Recognition of the tRNA pseudouridine synthase TruC by a nanobody

The target is tRNA pseudouridine(65) synthase TruC from Bdellovibrionota, an enzyme that converts a uridine in tRNA to pseudouridine. The site is a surface of strands and adjoining loops. Both chains are numbered sequentially, without an antibody numbering scheme.

Target sequence: MLFRILHQSAEFVAVDKPYGVHVHPPEDVRFRISKNENGLAILRDQMGQYVYPVHRLDRSTSGVLLYALSSEAASKLAPLFSERTLEKTYYAIVRGDSKDSGRIDSPLGEEGKTAVGAVTSFEKVSSVELAWPNERFPTSRYSLLRINPETGRYHQIRRHLRRENHPIIGDTQHGDGLHNRLWRAEIGRPYLFLKCYSMGFTNPFDGKPLVIRSSWNSEWMRAFDRFGVCPRNGHRPFAR

Starting nanobody: EVQLVESGGGLVQAGGSLRLSCVASGITFFSRQRAWYRQPPGNERDWVATILYEYTYYADSVKGRFTVSRDNAKNTLYLQMNSLEPEDTATYYCWDFRNEIWGQGTLVTVSS

One part of the target site is polar and includes Arg84, Glu87, Glu123, Asn148 and Glu150. Another is more hydrophobic, built from Gly200, Phe201, Pro209 and Val211. All structures and effects described here are computed, and none has been confirmed by experiment. Each variant is made from the best design so far and compared with it.

The pair L52V and E54M, in CDR2, is predicted to destabilize the complex. Binder Leu52 rests against target Leu86 and Glu87, whereas the shorter valine meets only Thr85. Binder Glu54 grazes target Arg103, and methionine finds no lasting partner. Poorer packing or the missing charge could be responsible, and neither substitution is kept.

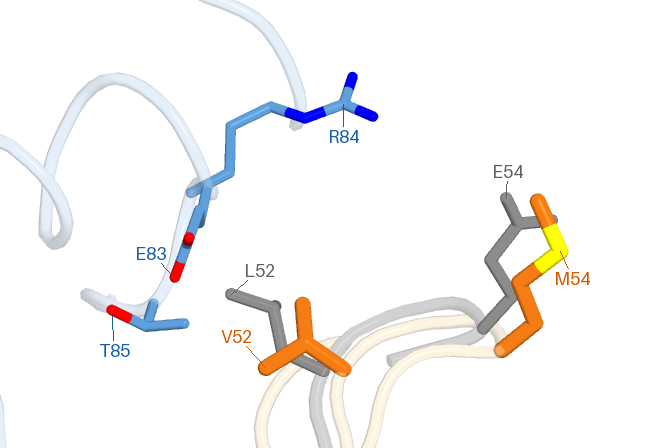
L52V and E54M near target Glu83, Arg84 and Thr85, with the old binder laid onto the new pose, old side chains in gray, new ones in orange and target residues in blue. Dashes in these pictures mark polar contacts in a single prediction; the text follows the consensus of the predictions, so the two can differ.

Y57H, also in CDR2, is predicted to stabilize the complex and is carried forward. The tyrosine hydrogen-bonds to the backbone of target Glu83 and Arg84 and lies against Thr85. Histidine retains the Glu83 bond and the Thr85 contact. A smaller polar ring may fit this loop more easily, but no new contact explains the gain.

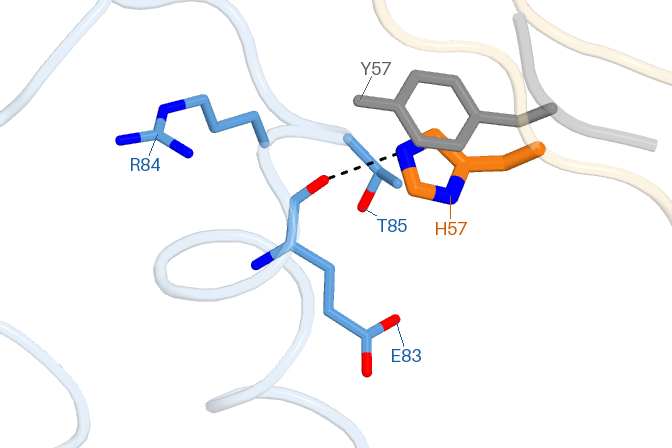
Y57H beside target Glu83, Arg84 and Thr85.

With E100I in CDR3, predicted stability is essentially unchanged, so the best design so far stands. Glutamate forms a salt bridge with target Arg213 and touches Val211. Isoleucine gives up the bridge, stays on Val211 and reaches His235, suggesting that nonpolar contact roughly compensates for the ion pair.

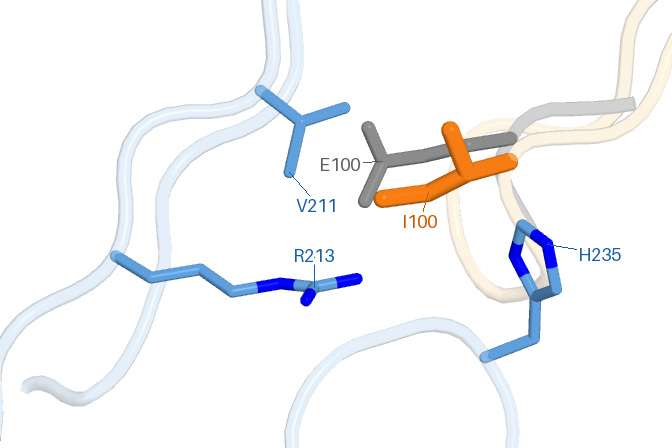
E100I with target Val211, Arg213 and His235.

Combining R32Y in CDR1 with W95F in CDR3 is predicted to stabilize the complex. Binder Arg32 only brushes target Glu87, while tyrosine lies against Glu87 and Asn148. At position 95, phenylalanine covers target Pro209 as tryptophan does. The added tyrosine packing is a plausible cause, though the two effects cannot be separated. Both substitutions are kept, despite the loss of a hydrogen bond from binder Tyr53 to target Glu87.

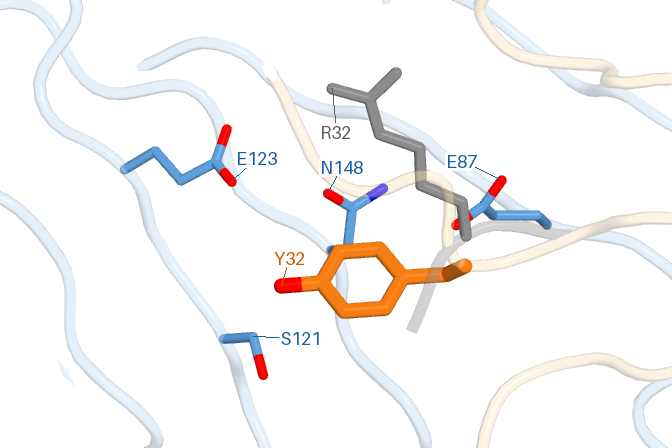
R32Y among target Glu87, Ser121, Glu123 and Asn148.

Predicted destabilization follows from Y53S in CDR2, and the tyrosine is retained. Its ring lies against target Glu150, whereas serine forms a hydrogen bond to that residue. An exposed hydrogen bond competes with water, so it probably repays less than the broad ring contact it replaces.

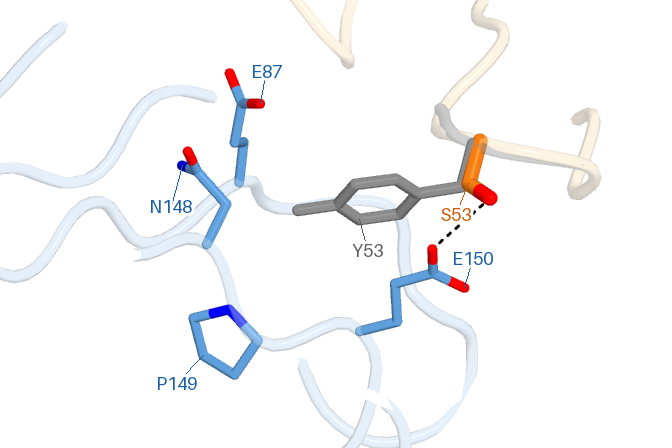
Y53S near target Glu87, Asn148, Pro149 and Glu150.

Together, Q33I in CDR1 and L52H in CDR2 are predicted to destabilize the complex strongly. Binder Gln33 touches target Glu87 and hydrogen-bonds to the backbone of Gly200. Isoleucine contacts Leu86 and Glu87, but its side chain cannot make that bond. Binder His52 gains a bond to the backbone of target Arg84 while surrendering the leucine's contacts with Thr85 and Leu86. Reversing the polarity of both positions seems to suit this surface poorly, and the variant is dropped.

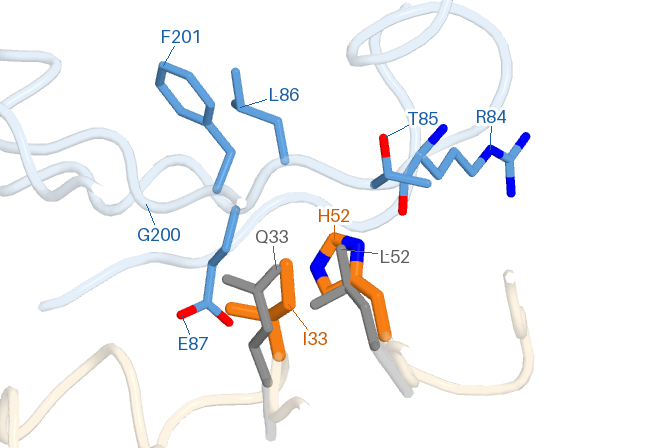
Q33I and L52H with target Arg84 to Glu87, Gly200 and Phe201.

The CDR1 substitutions F29I and Q33E bring a large predicted destabilization and are discarded. In the best design so far, Phe29 lies on target Arg146 and Gln33 lies on target Glu87. The variant cannot be placed reliably, so its contacts are unknown. A carboxylate at position 33 might be repelled by Glu87, and removing the ring at position 29 might add to the cost.

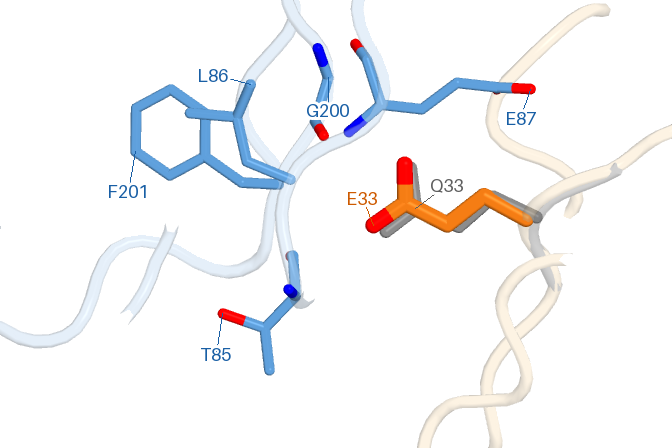
Q33E laid onto the earlier design's pose, near target Thr85 to Glu87, Gly200 and Phe201.

A variant carrying L52I in CDR2 and R98E in CDR3 is predicted to destabilize the complex severely and is set aside. Binder Leu52 spans target Thr85 to Glu87, and binder Arg98 pairs with target Glu123 while sitting near the positive Arg146. Glutamate could in principle favor Arg146, but it would face a like charge in Glu123. Isoleucine also moves the branch point at position 52 toward the backbone. With no dependable model of this complex, either explanation remains conjecture.

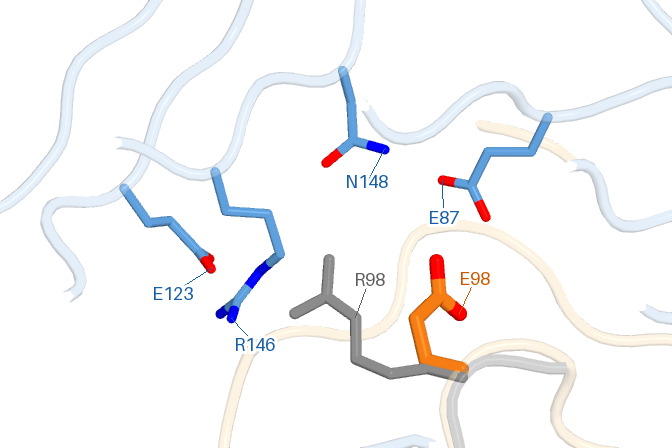
R98E laid onto the earlier design's pose, with target Glu87, Glu123, Arg146 and Asn148.

N99S and E100I, neighbors in CDR3, are predicted to stabilize the complex, and both are adopted. Serine touches target His235 as asparagine does, and isoleucine keeps the Val211 contact without the bridge to Arg213. Elsewhere, hydrogen bonds appear from binder Gln33 to target Glu87 and from binder Tyr53 to the backbone of target Pro149, which suggests a subtle reseating. Since E100I alone is neutral in an earlier background, the gain may depend on the serine or on the combination.

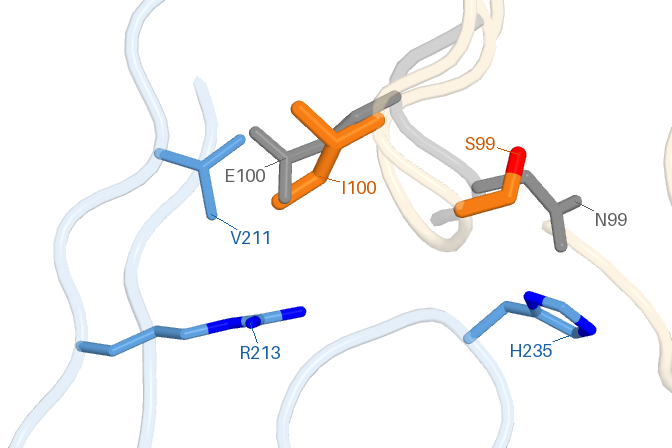
N99S and E100I beside target Val211, Arg213 and His235.

Substantial destabilization is predicted for F29S in CDR1 with Y53D in CDR2, so neither is kept. Binder Phe29 now rests on target His235, and serine has no persistent contact. Binder Tyr53 lies across target Asn148 and Glu150 and bonds to Pro149. Aspartate exchanges these for a salt bridge with Arg84 and places its charge near Glu150. The new ion pair apparently cannot offset the lost aromatic packing and the likely repulsion.

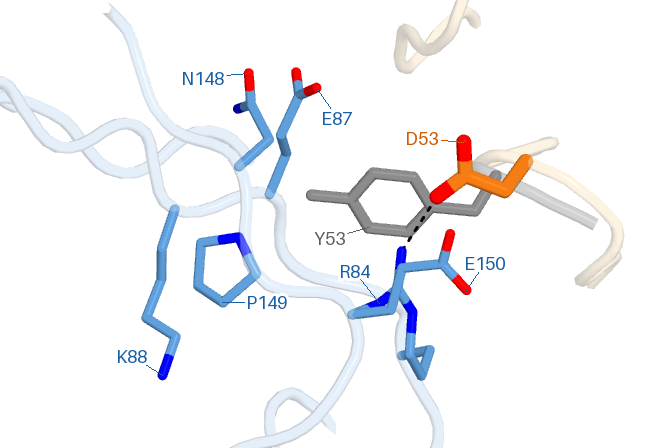
Y53D with target Arg84, Glu87, Lys88 and Asn148 to Glu150.

Y53V in CDR2 and F97P in CDR3 are predicted to destabilize the complex greatly and are rejected. Binder Phe97 covers target Gly200, Phe201 and Pro209. Proline offers less surface and constrains the backbone, while valine lacks the reach and hydroxyl of Tyr53. These are only likely causes, because the variant's placement on the target is uncertain.

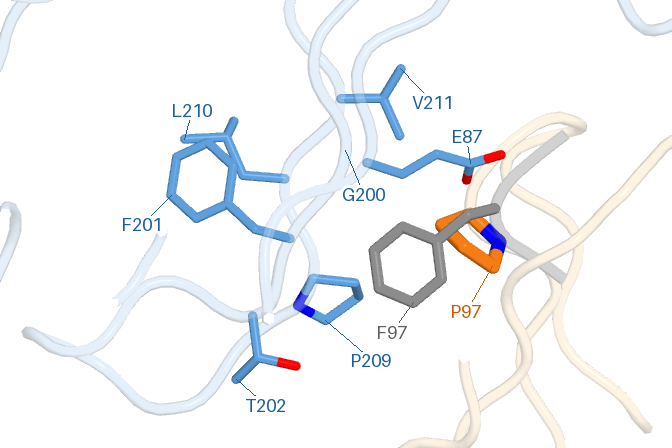
F97P laid onto the earlier design's pose, near target Gly200 to Thr202 and Pro209 to Val211.

Pairing Y32W in CDR1 with F97T in CDR3 sharply destabilizes the predicted complex, and the best design so far stands. Again no trustworthy arrangement emerges. Threonine is probably too small and polar to replace the ring on target Phe201 and Pro209, and tryptophan may not fit where binder Tyr32 meets target Asn148.

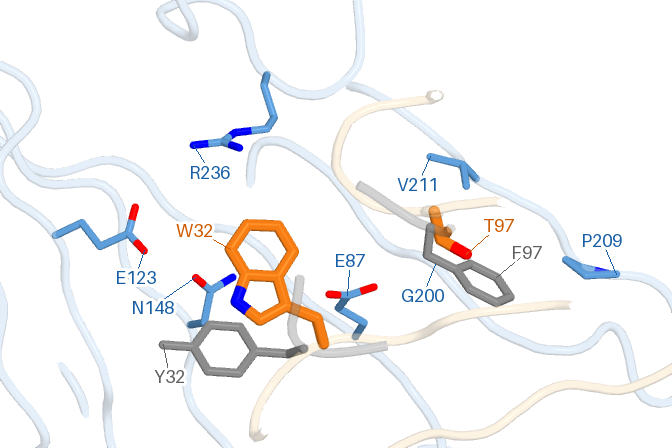
Y32W and F97T with target Glu87, Asn148, Gly200, Pro209 and Val211.

For Y53R in CDR2 with I100Y in CDR3, the prediction is marked destabilization, and the pair is dropped. Arginine forms a salt bridge with target Glu150 but loses the tyrosine's contacts with Asn148 and Pro149. Binder Tyr100 touches target Val211 just as isoleucine does. Hydrogen bonds from binder Gln33, Trp47 and His57 also disappear, so a favorable local charge pair seems to come at the expense of the wider fit.

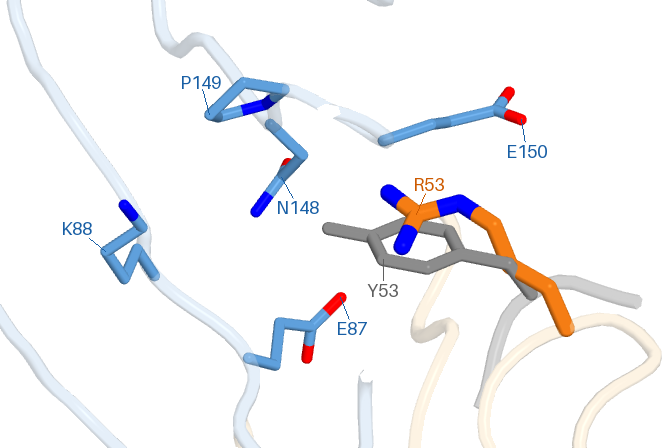
Y53R near target Glu87, Lys88 and Asn148 to Glu150.

The single CDR2 substitution T50I is predicted to destabilize the complex strongly, and threonine stays. Either side chain makes only glancing contact with target Thr202. Yet binder Gln33, Tyr53 and His57 lose their hydrogen bonds to target Glu87, Pro149 and Arg84, respectively. The effect is probably indirect, with the bulkier, nonpolar isoleucine disturbing neighbors that do engage the target.

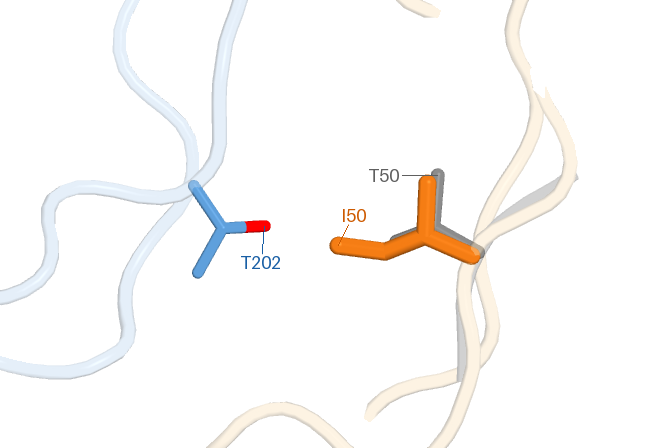
T50I beside target Thr202.

Introducing Q33Y in CDR1 and F97Y in CDR3 causes a large predicted destabilization, and neither is retained. Binder Tyr33 bonds to the backbone of target Thr85 in place of the glutamine's bonds to Glu87 and Gly200. Binder Tyr97 bonds to target Thr202 but leaves Gly200, which Tyr33 now touches. The nanobody shifts, and its Phe29, Tyr32 and Tyr37 lose contacts, suggesting that the larger side chains crowd this part of the interface.

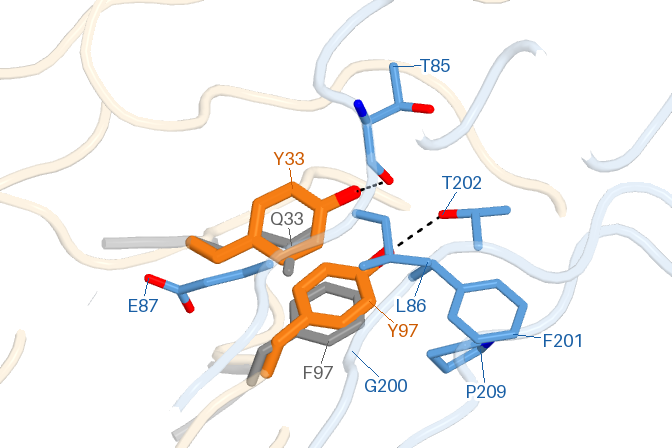
Q33Y and F97Y with target Thr85 to Glu87, Gly200 to Thr202 and Pro209.

The best design overall carries R32Y, Y57H, W95F, N99S and E100I. It is predicted to form a much more stable complex than the starting nanobody, and its interface is modelled with confidence.

Final sequence: EVQLVESGGGLVQAGGSLRLSCVASGITFFSYQRAWYRQPPGNERDWVATILYEYTHYADSVKGRFTVSRDNAKNTLYLQMNSLEPEDTATYYCFDFRSIIWGQGTLVTVSS

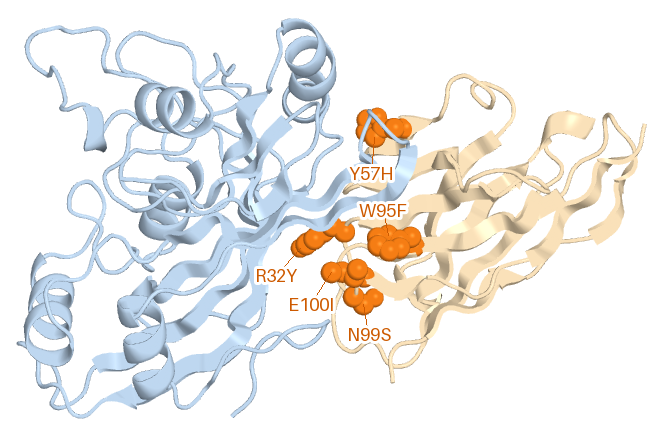
The whole final complex, with the target in pale blue, the binder in pale orange and the side chains that differ from the start as orange spheres.

Over the hydrophobic part of this target, the predictions favor aromatic cover. Binder Phe97 lies on target Gly200, Phe201 and Pro209, with binder Tyr37, Phe95 and Trp102 also surrounding the proline. Nearby, a small polar residue at binder position 99 and an aliphatic one at 100 do well together, and the salt bridge to target Arg213 appears dispensable.

Over the polar part, they favor side chains that combine close packing with hydrogen bonds to the target backbone: glutamine at binder position 33, tyrosine at 53 and histidine at 57. These are accompanied by Tyr32 on target Asn148, Leu52 along target Thr85 to Glu87, and Arg98 opposite target Glu123.

The clearest things to avoid, each shown by a single substitution, are trading the ring at position 53 for a small polar group and adding hydrophobic bulk at position 50. Replacing Phe29, Gln33, Leu52, Phe97 or Arg98 is also disfavored, although that evidence comes only from paired substitutions. On this surface, the predictions favor preserving the overall fit above adding a new salt bridge or hydrogen bond.